# Fitting a minibinder to phage P2 tail assembly protein E'

A proline, its ring closed onto its own backbone, sits in a helix of our target, tail assembly protein E' from Escherichia phage P2. Nearby lie small hydrophobic residues, glycines and a few charges. What should a 65-residue minibinder offer such a surface?

Target sequence: MNKENVITLDNPVKRGEQVIEQVTLMKPSAGTLRGVSLAAVANSEVDALIKVLPRMTAPMLTEQEVAALELPDLVALAGKVVGFLVAELGAVTFPKNLSVDDLMADVAVIFHWPPSELYPMSLTELITWREKALRRSGNTNE

Starting binder: FPGLPVEAVTLREFLETLLTGFERLLPIMERQRGHKMMRRAIVEARDTIRRLRRRIAEVEAEENQ

Co-folded model of the target and the binder:
Amino acid sequence: MNKENVITLDNPVKRGEQVIEQVTLMKPSAGTLRGVSLAAVANSEVDALIKVLPRMTAPMLTEQEVAALELPDLVALAGKVVGFLVAELGAVTFPKNLSVDDLMADVAVIFHWPPSELYPMSLTELITWREKALRRSGNTNE
Amino acid sequence: FPGLPVEAVTLREFLETLLTGFERLLPIMERQRGHKMMRRAIVEARDTIRRLRRRIAEVEAEENQ
């Protein structure tokens, strides 16, 4: 199934010489979610959306522009953000017998990174880094 | 090391949080259904909720094996 990630705004955003009628949502990264509560994003809390949407929209919306969206547009974007999280996890084989704590511990031990560096990563990124580390036979990088 | 999370965040727990988020959004979307694009968004949200519930049920079944 193709992922249609374009939202047509009922109330276009005006930015000087530009009128933004459509916004494309991009897959969230660790940087997208850094410093924002994952639970708040998952629950579509407005303050979290104001922080996250600028980091995952093209053209990039500012926090002020997100805060000024009419309710139908904000809610449509929120639905896409949460939809991305659902699709992201559905596309990744999450180890059934491993917790997030175990994934973080594996990555931290192999790369000698403190666990605090891992907290902002997505679940997909944690799994990917662990797989990369295992392919390298556990050798520590400087 | 700093206070590691007291409890593991399982896939099921995270999916349930996502479901809760959609369940909070849907009534708000329904109140806005007079807008043409919102009707499509509601259909898509209901479909996503259905898929999410199915995925949660699958994970629960795997946990009970």

All structures and binding effects here are computed rather than measured, and may be mistaken. Each candidate is built on the best design so far, called the reference, and compared with it.

## 1. Q32H+H35S

What happens with histidine at position 32 of the binder's first helix and serine in the following loop?

Result: Q32H+H35S is expected to be a far stronger binder and becomes the reference. The start has no reliable placement on the target, whereas now H32 rests against the target's proline, P72, and S35 hydrogen-bonds to target D10. Ring against ring and hydroxyl against carboxylate are both plausible anchors, but neither change can take the credit alone.

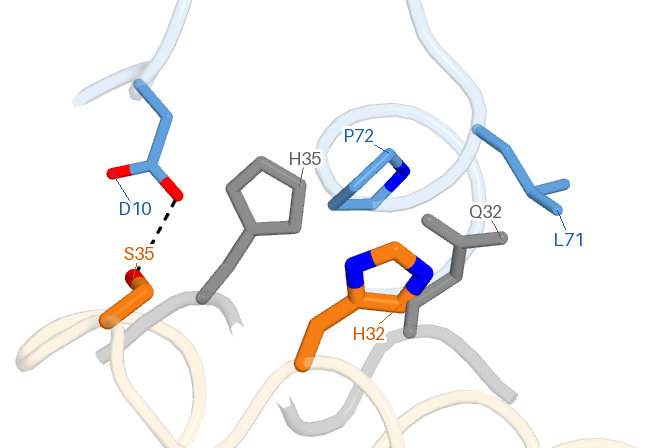
Q32H+H35S near target D10, L71 and P72, with old side chains gray, new ones orange and target residues blue. In every panel, a dashed line is a polar contact in that particular model; a bond that most other predictions lack is treated as absent in the text.

## 2. E44D

Does the length of an acidic side chain in the binder's second helix matter?

Result: E44D is expected to make little difference, so the reference stands. Both acids form a salt bridge with target K80, which suggests that either length can reach it.

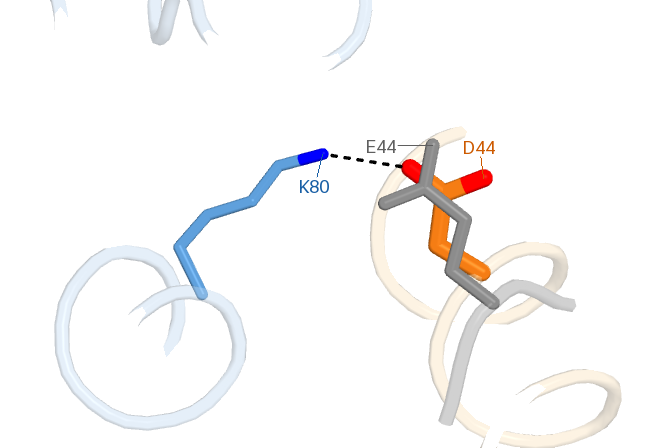
E44D beside target K80.

## 3. F22L

What if an aromatic ring in the first helix gives way to leucine?

Result: F22L is expected to help and is carried forward. Phenylalanine lies against target G79, V82 and G83, while leucine meets only V82. Glycines leave the target's backbone exposed, and a smaller residue may let the helices settle together more comfortably.

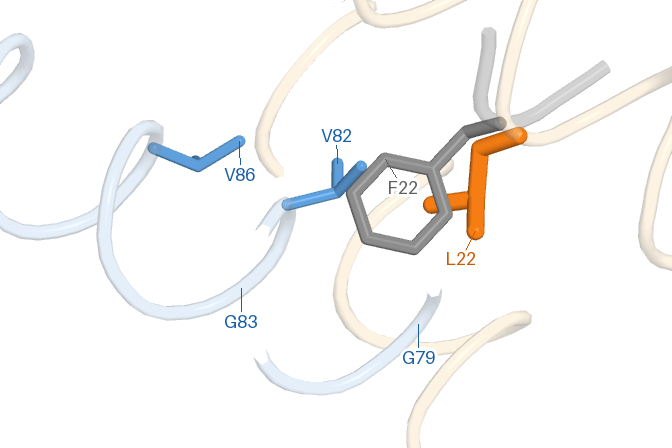
F22L with target G79, V82, G83 and V86.

## 4. M37R

How does a positive charge fare early in the second helix?

Result: M37R is expected neither to help nor to hurt, and methionine stays. M37 nestles against target I7, D10 and A76. Arginine keeps the A76 contact, forms salt bridges with target D10 and D73, and hydrogen-bonds to the backbone of T8. The cost of stripping water from those charges may offset the new bonds.

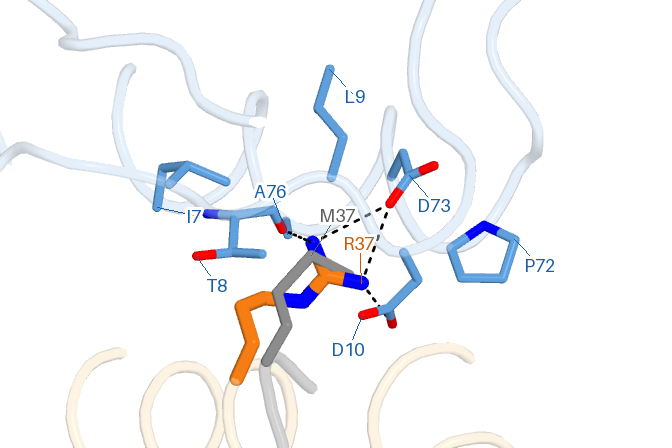
M37R among target I7, T8, D10, D73 and A76.

## 5. L4R+M37S

What about serine at that position, together with arginine in the binder's opening loop?

Result: L4R+M37S is expected to be a weaker binder, and neither change is kept. L4 has no consistent partner, and R4 only grazes target Y119. S37 touches target T8 and hydrogen-bonds to its backbone, but gives up methionine's contacts. Binder L11 also leaves target F94, although the opening loop gains contacts. Lost packing at 37 is a plausible cause, but the two changes cannot be separated.

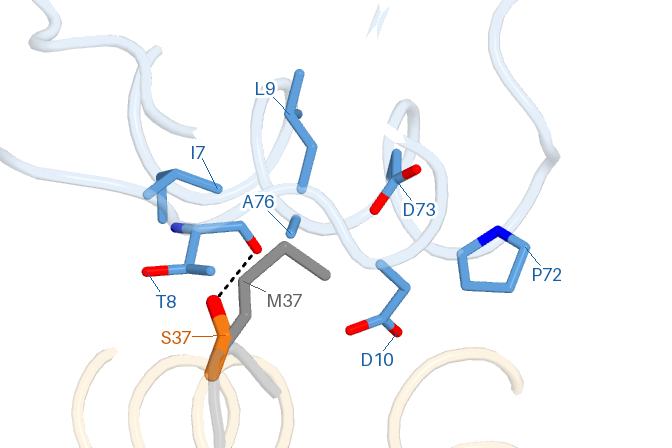
M37S with target I7, T8, D10 and A76.

## 6. L22A

What happens when position 22 shrinks again?

Result: L22A is expected to help slightly, giving a new reference. Leucine presses on target V82, which alanine hardly reaches. The trend from phenylalanine through leucine to alanine suggests that leaving room matters more here than making contact.

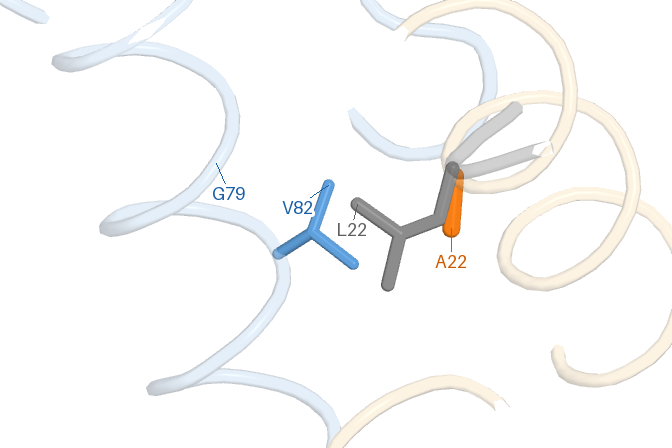
L22A opposite target G79 and V82.

## 7. L25F

One helical turn along, how does phenylalanine compare with leucine?

Result: L25F is expected to hurt, so leucine remains. The ring keeps leucine's contacts with target S44, V75 and A78 and adds G79. However, binder L18 and I28 lose their packing against target L85 and L71, respectively, and binder R24 loses its hydrogen bond to the backbone of target N43. The extra bulk may lever the first helix away.

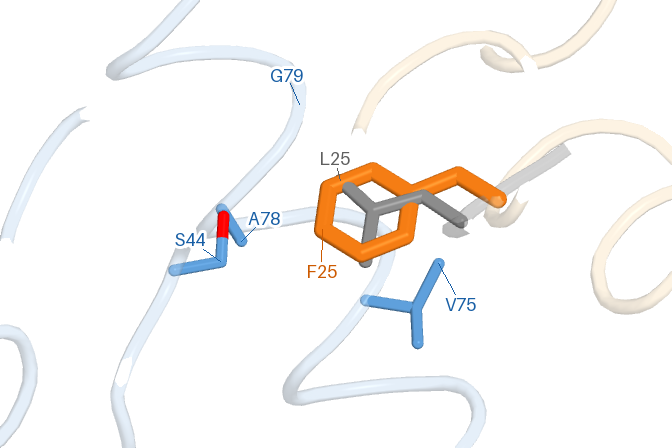
L25F against target S44, V75, A78 and G79.

## 8. A41V

What does a little more hydrophobic bulk do in the second helix?

Result: With A41V, binding is expected to stay about the same, and the change is set aside. Valine sits against target A76, which alanine only brushes, but binder M37 loses contact with target D10. Gain and loss may cancel.

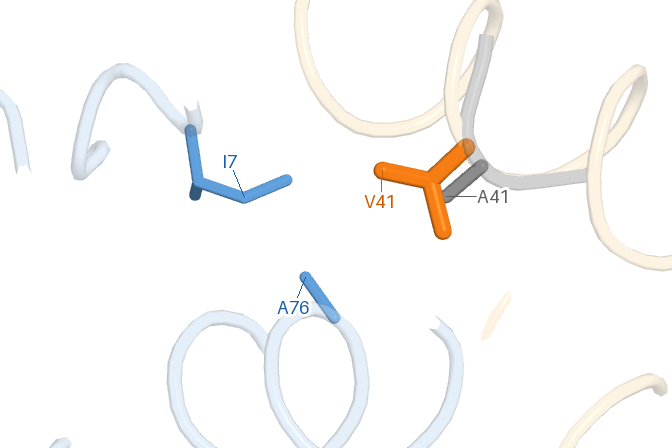
A41V near target I7 and A76.

## 9. V9Y+A41V

And if that valine comes with a tyrosine in the opening loop?

Result: V9Y+A41V is expected to bind much like the reference, which stays. V41 again meets target A76. Y9 lies against target A39 and L98, and this position's backbone hydrogen bond moves from target L98 to K96. The binder shifts, and its F14 parts from target L89. Since A41V alone is also neutral, tyrosine seems to rearrange contacts without net benefit.

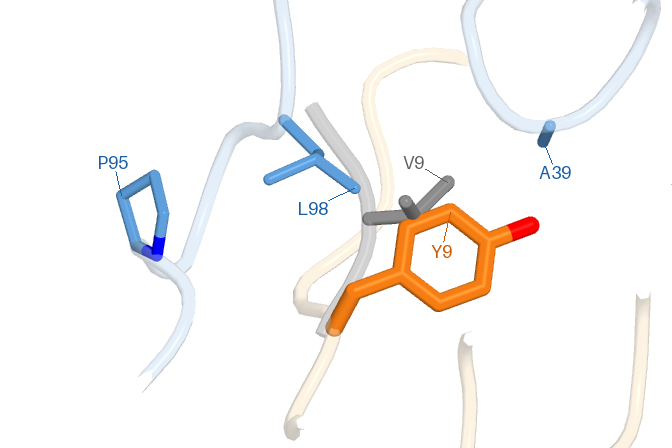
V9Y with target A39, P95 and L98.

## 10. H32G

What if binder position 32 has no side chain?

Result: H32G is expected to be a weaker binder, so histidine is retained. The contact with target P72 disappears, and glycine finds no lasting substitute. This supports a role for histidine's packing, although glycine may also loosen the binder's helix.

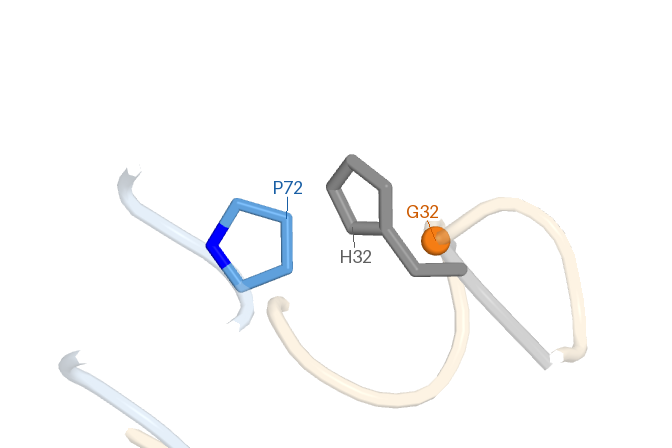
H32G beside target P72.

## 11. L25M

How does a flexible, unbranched side chain do at position 25?

Result: L25M is expected to leave binding essentially unchanged and is not adopted. Methionine covers target S44, V75 and A78, just as leucine does. The spot appears to accept either aliphatic shape more readily than a rigid ring.

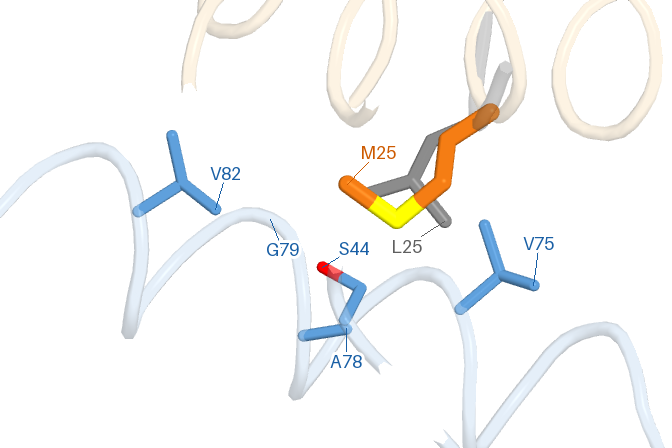
L25M among target S44, V75, A78, G79 and V82.

## 12. M37I

What comes of exchanging one hydrophobic residue for another at position 37?

Result: M37I is expected to be a far weaker binder, and the reference holds. Isoleucine touches the same target residues, I7, D10 and A76, while binder I28 loses target V75. These contacts do not explain so large a drop. Branching next to the backbone may fit poorly where flexible methionine and arginine are both tolerated.

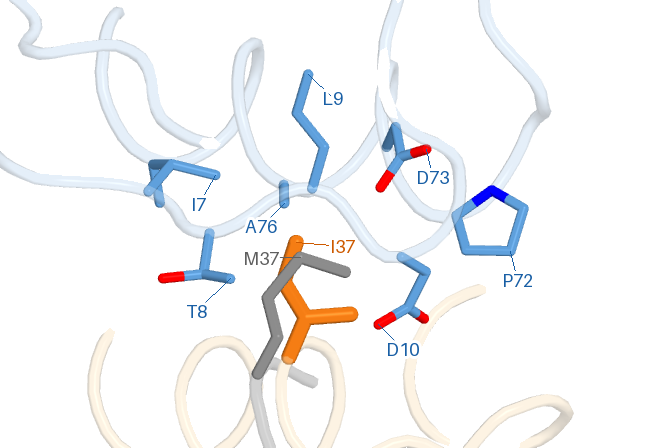
M37I with target I7, D10 and A76.

## 13. M29L

How does leucine compare with methionine in the first helix at position 29?

Result: M29L is expected to hurt and is dropped. Leucine keeps methionine's contact with target V75 and adds A76, while binder M37 loses target A76 and D10 and picks up T8. Leucine may be crowding a neighbor out of its preferred place.

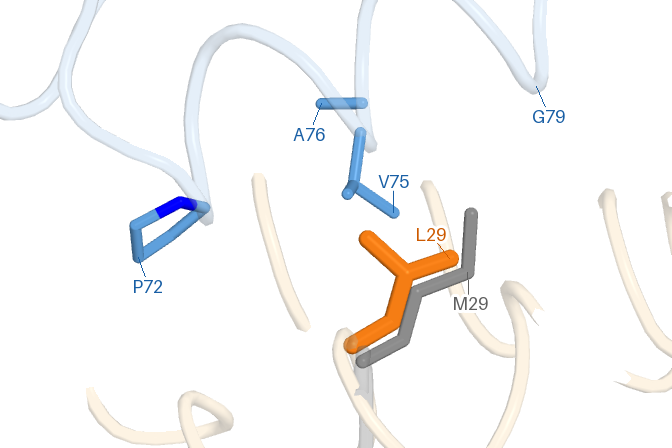
M29L near target P72, V75, A76 and G79.

## 14. E7T

What does trading a charge for a hydroxyl do in the opening loop?

Result: E7T is expected to have little effect, so glutamate stays. E7 has no settled partner, whereas T7 touches target N97 and makes a backbone hydrogen bond to target D102. Contacts from this loop come and go across candidates, so these may be too fleeting to matter.

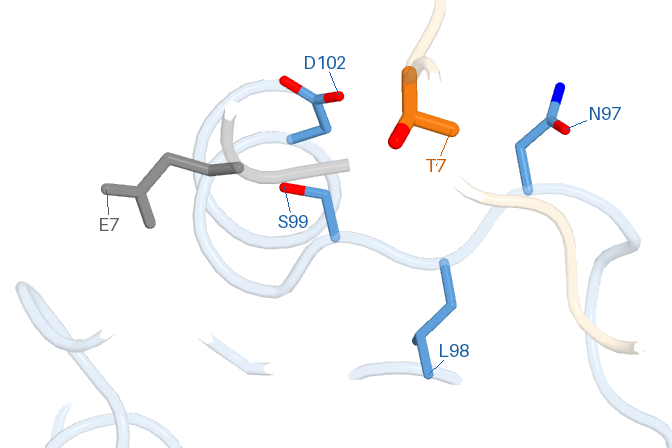
E7T near target N97, L98, S99 and D102, with the old binder overlaid on the new pose.

## The resulting design

Candidate 6 is the best overall. It carries F22A+Q32H+H35S and is expected to be a far stronger binder than the start, with a confidently predicted interface.

Final sequence: FPGLPVEAVTLREFLETLLTGAERLLPIMERHRGSKMMRRAIVEARDTIRRLRRRIAEVEAEENQ

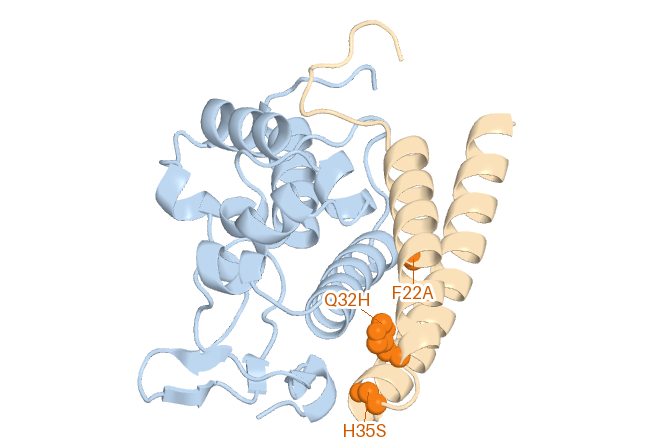
The whole final complex, with the target pale blue, the binder pale orange and side chains that differ from the start as orange spheres.

## What does this target want?

The predictions favor a first helix with a hydrophobic face. Binder L11, F14, L15 and L18 cover a patch that includes target A42, V82, L85, L89 and F94, while binder L25, I28 and M29 gather around target V75. Position 22 does best small, 25 with leucine or methionine, and 29 with methionine. Histidine at 32 against target P72 is favored, accompanied by serine at 35 bonding to target D10.

In the second helix, the predictions favor a long, flexible side chain at 37 and accept either acid at 44, opposite target K80. Binder T48 and L52 rest on target V86, and binder R24 and R55 add hydrogen bonds, though no candidate varies these positions.

The choices to avoid are phenylalanine at 22 or 25, leucine at 29, glycine at 32 and, above all, isoleucine at 37. Extra contacts from the opening loop bring no clear predicted gain, and any new contact needs weighing against what its neighbors lose.